Editing a minibinder against a polyketide cyclase/dehydrase/lipid transport protein

A phenylalanine on a strand was the landmark of this site on the target, a polyketide cyclase/dehydrase/lipid transport protein. The same strand offered backbone groups for hydrogen bonding, and the site also held a greasy patch of methionines, leucines and tryptophan. All structures and binding effects here were computed, not measured, and may be mistaken.

Target sequence: MTEQDFALRYDRWFLPFSVPLGLGPRRARIRLAAGALEVRMGWAFRARIPLDAIRTAAPAPGRVTGWGVHGFAGDWLVNGSARGLVRLEVDPAASARMMGIPVPLRRLRLSVTDPAAFVAAVRSVA

Starting binder, 73 residues in three helices: SLVEEVLRLFREMLKLQANGNSEESRKEYERLRREARKTLRKIFEEVRKSGSSRKAARIAALLAAAFHTVFAP

Modelled complex:
């Protein structure tokens, strides 16, 4: 499988705060590789989602509850921007880590610099 | 201490995020979030009032940053 990297999208106003908080682009990753989608945002969030567990991938414009990592009950938002939102449905739930604590991941929204390319890539391998 | 209290609240909030899937667990999470916000406010008041060190102010800032980027909107 060819590895593909995608960029987490950051709003211009959030970007200068994200870096000193340890959540900036250099500590973020969205990577399709080796049968899994890897997602990381700094110290706050890490997940490895098996590709065969990704049921849907689609653009999901809408409001966000915050910037950073927010979630409850398997529903997670990992974003640096309110724009470029994509949504993944994951079943069976993947294991993610939130501040180092294992949490279930059933639905994930991400802000992506190129959401159409990301969705197409995920759909082609899932 | 107030710092220890905030850390305890964060741990309980993370447990609810990991294990909760009911309206009752969501309401408890929201209650703990309000309590953590209140406790953080007390920490900042203590830092402002006293001859608190730069270390104490830095710890308070880090706790607030964690709170706002992972627990509160």

The first candidate, binder edit p.Ala18Asn, was predicted to destabilize the complex severely. Ala18, on helix 1, had rested against target Val103, and the variant could not be placed reliably. A larger, polar amide probably suited that nonpolar contact poorly.

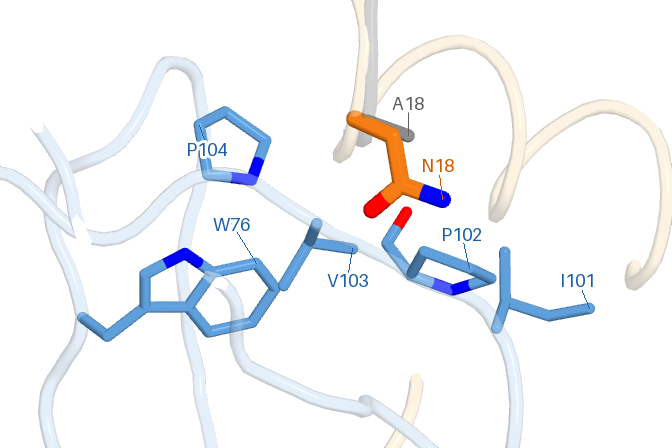
The p.Ala18Asn edit overlaid on the earlier pose near target Val103, with the old side chain gray, the new one orange and target residues blue. In every panel, a dashed line is a polar contact in that particular model; the text goes by what most predictions agree on, which may be fewer bonds.

On helix 2, p.Arg26Lys was expected to hurt. Both side chains lay against target Phe72 and carried a positive charge, so arginine's flat guanidinium group may simply have matched the ring better.

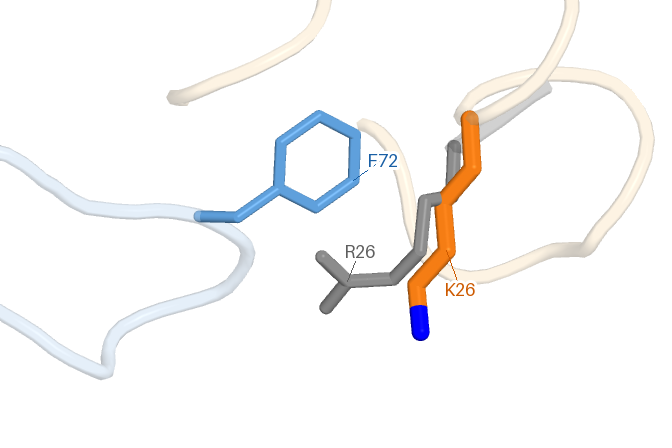
The p.Arg26Lys edit beside target Phe72.

On helix 3, p.Phe71Ile was predicted to destabilize the complex. The binder's ring had leaned on target Met99, whereas isoleucine left the binding mode uncertain. Methionine often pairs well with aromatic rings, which a branched aliphatic group may not replace.

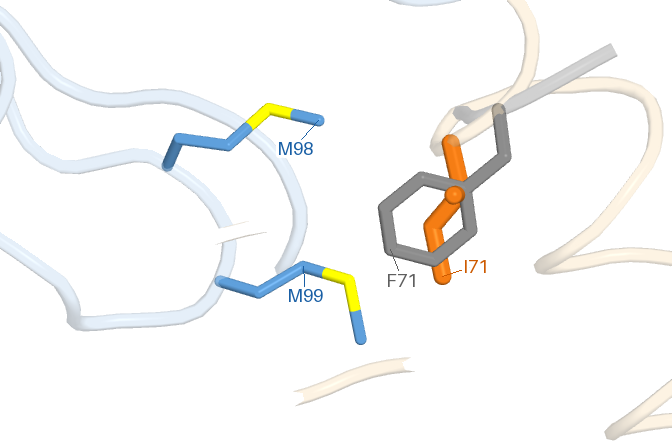
The p.Phe71Ile edit with target Met98 and Met99.

Shortening a helix 1 amide through p.Gln17Asn was expected to hurt. Glutamine had hydrogen bonded to the backbone of target Gly71 and touched target Trp76. Asparagine gave no dependable arrangement, perhaps because it fell one methylene short.

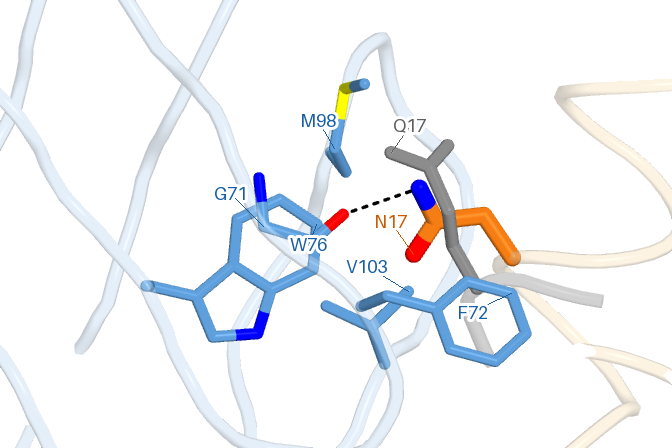
The p.Gln17Asn edit near target Gly71 and Trp76.

For p.Leu16Phe, also on helix 1, the prediction was a less stable complex. Leucine had only grazed target Phe72, and the variant had no trustworthy placement. So faint a contact did not explain the loss.

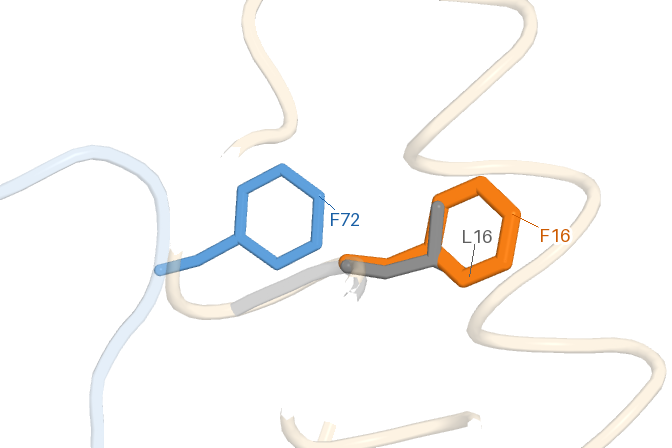
The p.Leu16Phe edit beside target Phe72.

The pair p.Phe71Leu/p.Pro73Gly was expected to hurt. Leucine gave up the ring's packing against target Met99 and merely brushed target Val69 and Met98. At the binder's tail, proline had skimmed target Thr65 and Gly66, while glycine made a backbone hydrogen bond to target His70. Neither edit could be blamed alone.

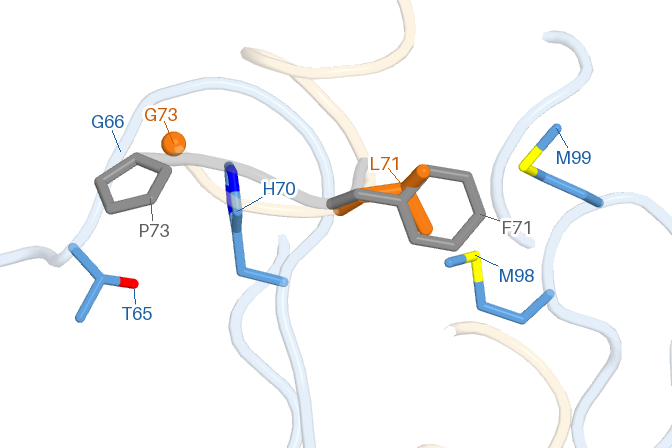
The p.Phe71Leu/p.Pro73Gly edits with target Thr65, His70 and Met99.

On helix 3, p.Thr69Ala was predicted to stabilize the complex and was carried forward. Alanine kept the backbone-to-backbone hydrogen bond with target Val69 but dropped threonine's contact with target Leu23, and binder Phe71 loosened from target Met99. Lost contacts hardly explained a gain, though a smaller residue may have sat more easily against the strand.

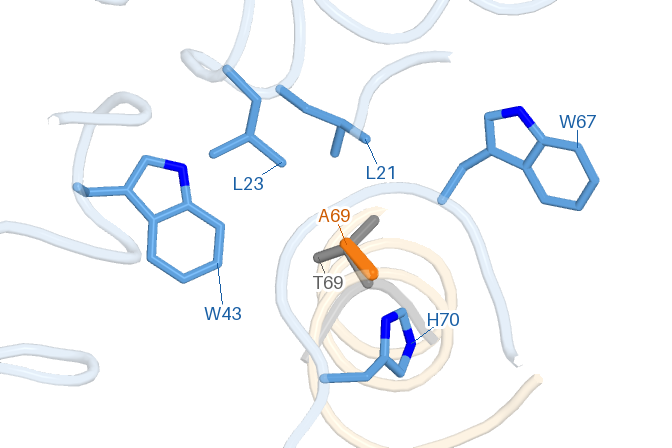
The p.Thr69Ala edit near target Leu21, Leu23 and His70.

Added to that design, p.Ser25Ala/p.Val70Phe was expected to help, and both edits joined the best design so far. Binder position 25, on helix 2, stayed at the fringe of target Phe72. Binder Phe70 kept valine's contacts with target Trp43, Met98 and Met99 and added target Leu23, Ala44 and Val69. That suggested a better-filled hydrophobic pocket, although this candidate did not separate the edits.

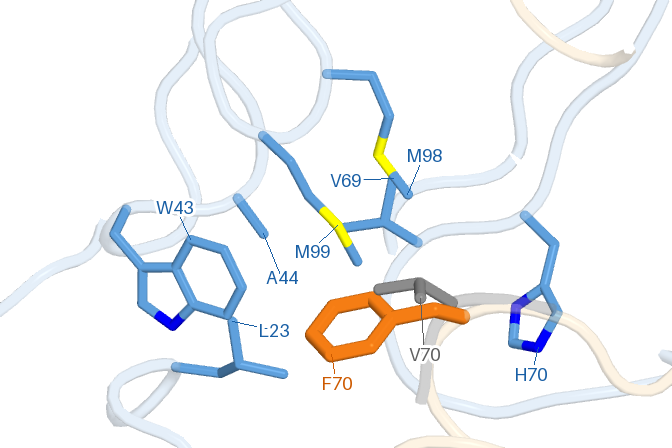
The p.Val70Phe edit among target Leu23, Trp43, Ala44, Val69, Met98 and Met99.

In the loop after helix 1, p.Gly20Lys was predicted to destabilize the complex. Either residue only skimmed target Phe72 and Ala73. Binder Asn21 gained contact with target Ala73, and a backbone hydrogen bond to target His70 shifted from binder Ala72 to Ala69. The turn may have needed glycine's flexibility.

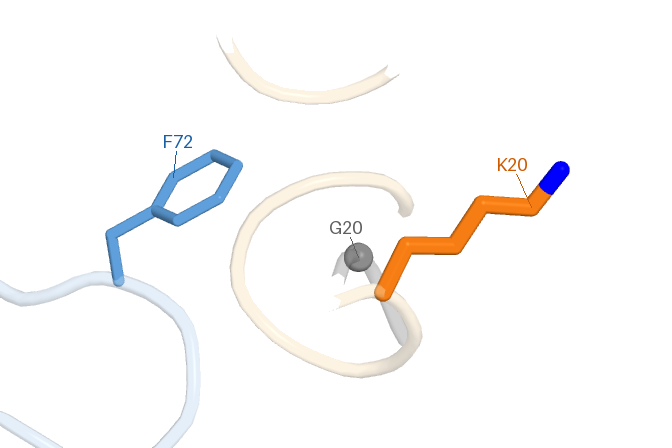
The p.Gly20Lys edit beside target Phe72.

The candidate p.Ala69Lys was expected to hurt badly. Alanine's backbone had bonded to target Val69, but lysine yielded no convincing complex. A long, charged side chain probably could not fit so near the strand and its nonpolar neighbors.

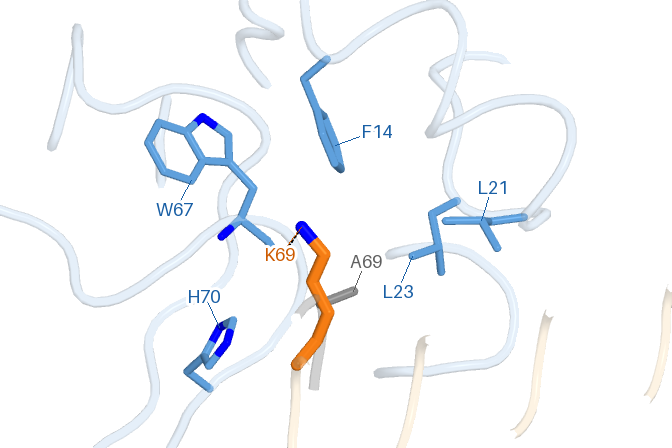
The p.Ala69Lys edit near target Phe14, Leu21, Leu23 and Trp67.

Together, p.Leu14Lys/p.Phe70Trp were predicted to destabilize the complex greatly. Binder Leu14, on helix 1, had covered target Met98, Met99 and Ile101, while binder Phe70 filled the adjoining pocket. No reliable placement emerged, and a buried charge, an oversized ring or both could have been responsible.

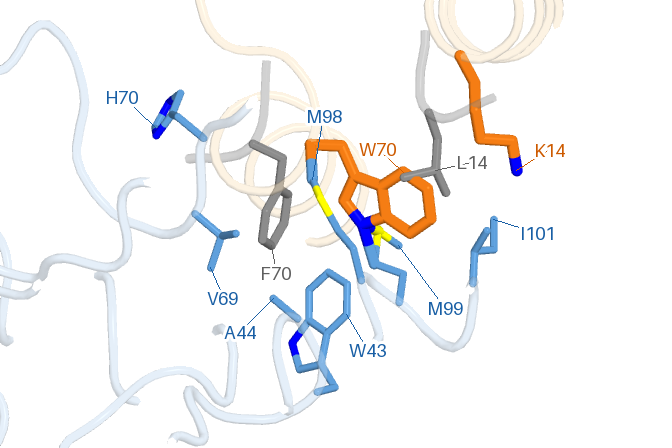
The p.Leu14Lys/p.Phe70Trp edits with target Trp43, Met98, Met99 and Ile101.

The combination p.Gln17Ile/p.Tyr29Glu was expected to hurt a great deal, and its binding mode was unresolved. Isoleucine could not supply glutamine's hydrogen bond to target Gly71, and glutamate put a negative charge where the helix 2 tyrosine had met target Phe72. Either change might have caused the loss.

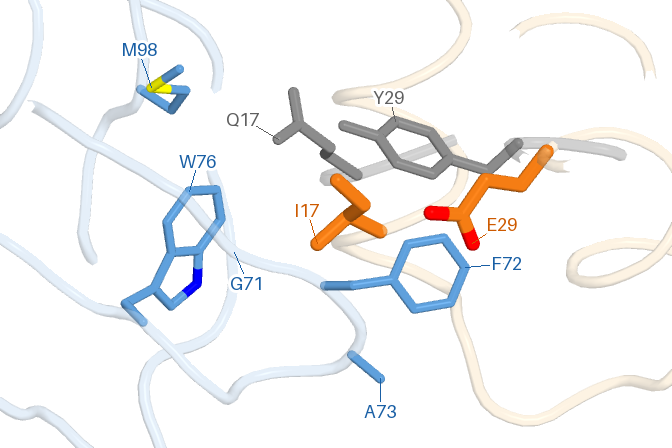
The p.Gln17Ile/p.Tyr29Glu edits overlaid on the earlier pose near target Gly71, Phe72 and Trp76.

With p.Leu16Gly/p.Phe70Leu, the predicted destabilization was large. Binder position 16 still just brushed target Phe72, while binder Leu70 retained target Trp43, Met98 and Met99 but lost Leu23, Ala44 and Val69. An underfilled pocket and a helix weakened by glycine were both plausible causes.

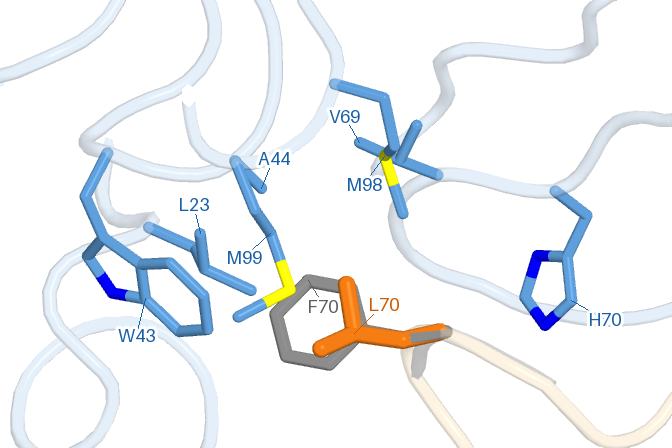
The p.Phe70Leu edit among target Leu23, Trp43, Ala44 and Met98.

The edit p.Ala69Val was expected to hurt severely. The binder's valine kept the backbone bond to target Val69, added one to target His70 and reached target Phe14, and binder Gln17 gained target Met98. However, binder Ala65 lost target Leu21, and binder Phe70 lost target Leu23. Extra bulk may have displaced helix 3, consistent with threonine and lysine also trailing alanine.

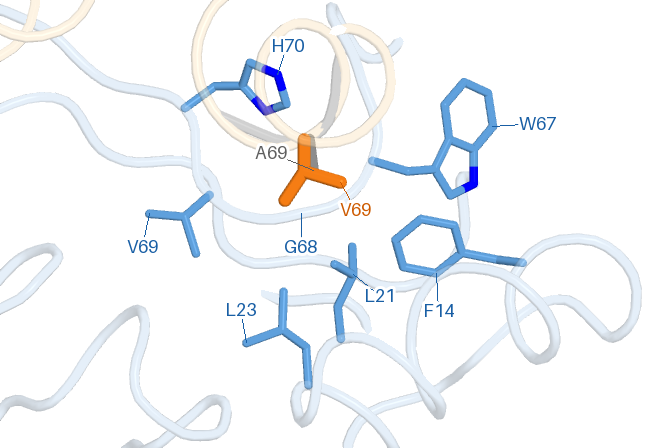
The p.Ala69Val edit near target Phe14, Leu21, Leu23 and Val69.

Back on helix 2, p.Ala25Val was predicted to destabilize the complex. Valine pressed on target Phe72, which alanine had hardly reached. Binder Gln17 also met that ring, and binder Gln17 and Gly20 formed backbone bonds with target Ala73. Meanwhile, binder Leu14 lost target Ile101 and binder Phe70 lost target Met98, suggesting that the new contacts cost more valuable hydrophobic packing.

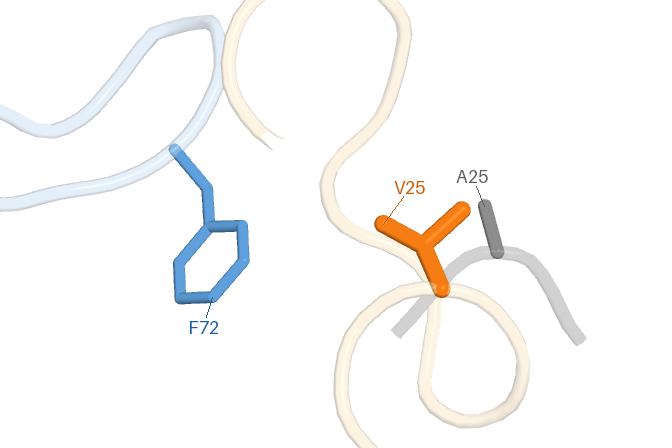
The p.Ala25Val edit beside target Phe72.

Tried alone on the best design so far, p.Phe71Leu was expected to hurt greatly. The ring had only light contact with target His70 and Met99 by then, yet leucine left the binder without a credible placement. The contacts did not account for so large an effect.

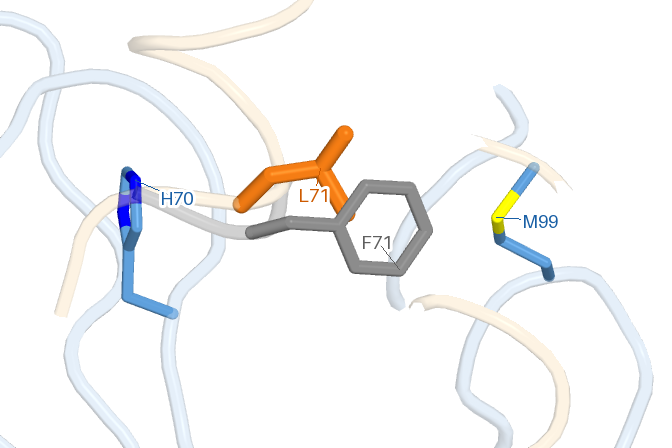
The p.Phe71Leu edit with target His70 and Met99.

Earlier in helix 3, p.Leu62Thr was predicted to leave stability about unchanged and was not kept. Leucine had grazed target Pro20 and Leu21, and threonine made no lasting contact, so there was apparently little to lose.

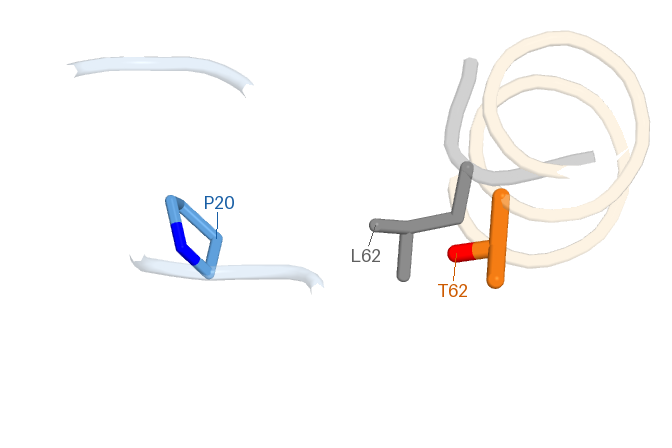
The p.Leu62Thr edit near target Pro20.

The reversion p.Ala25Ser was expected to be roughly neutral, and alanine stayed. Both residues scarcely reached target Phe72. This pointed to p.Val70Phe as the source of the earlier paired gain.

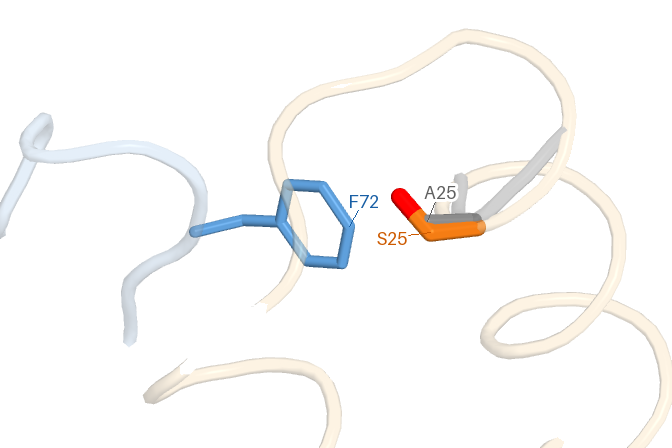
The p.Ala25Ser edit beside target Phe72.

On helix 3, p.Ala65Leu was predicted to stabilize the complex and was kept. Alanine had contacted only target Leu21, whereas leucine also reached target Phe17. The longer nonpolar side chain probably covered more of that helical patch.

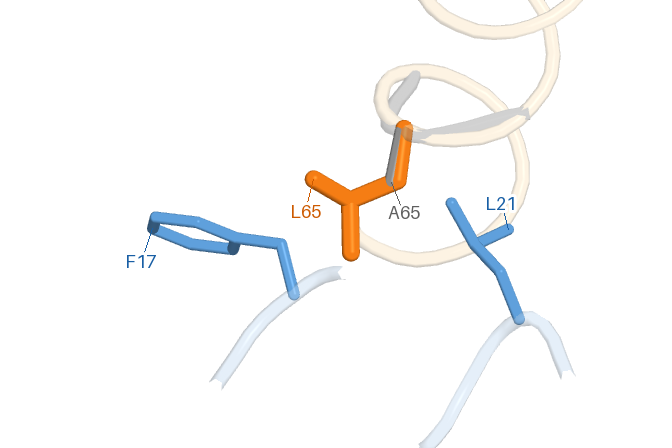
The p.Ala65Leu edit with target Phe17 and Leu21.

The best design overall carried p.Ser25Ala/p.Ala65Leu/p.Thr69Ala/p.Val70Phe. It was predicted to form a far more stable complex than the start, with a confidently modelled interface.

Final sequence: SLVEEVLRLFREMLKLQANGNSEEARKEYERLRREARKTLRKIFEEVRKSGSSRKAARIAALLALAFHAFFAP

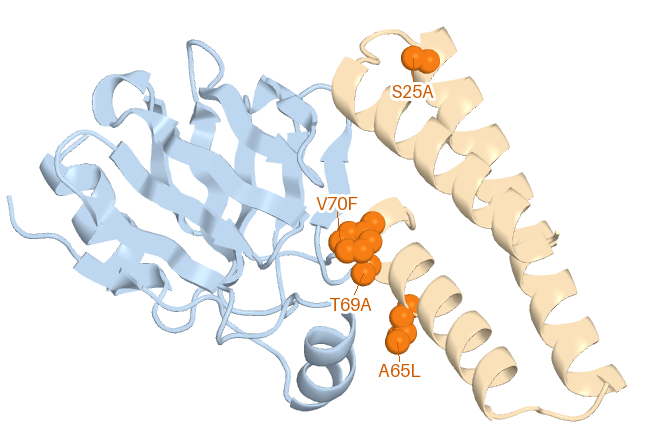
The whole final complex, with the target pale blue, the binder pale orange and side chains that differ from the start as orange spheres.

The predictions favored a binder with carefully sized nonpolar residues on helix 3: leucine at 65 against target Phe17 and Leu21, alanine at 69 where the backbone bonded to target Val69 and His70, and phenylalanine at 70 in the pocket around target Trp43, Met98 and Met99. Elsewhere they favored keeping binder Leu14 on those methionines, Gln17 within reach of the target's Gly71 backbone, and binder Arg26 and Tyr29 against target Phe72, although binder positions 14 and 29 were changed only in pairs.

The predictions also argued against anything larger than alanine at binder position 69, aliphatic replacements for Phe71, asparagine at 17 or 18, lysine at 20 or 26, phenylalanine at 16 and valine at 25. Added contacts were expected to help where they extended the hydrophobic packing without disturbing what was already there.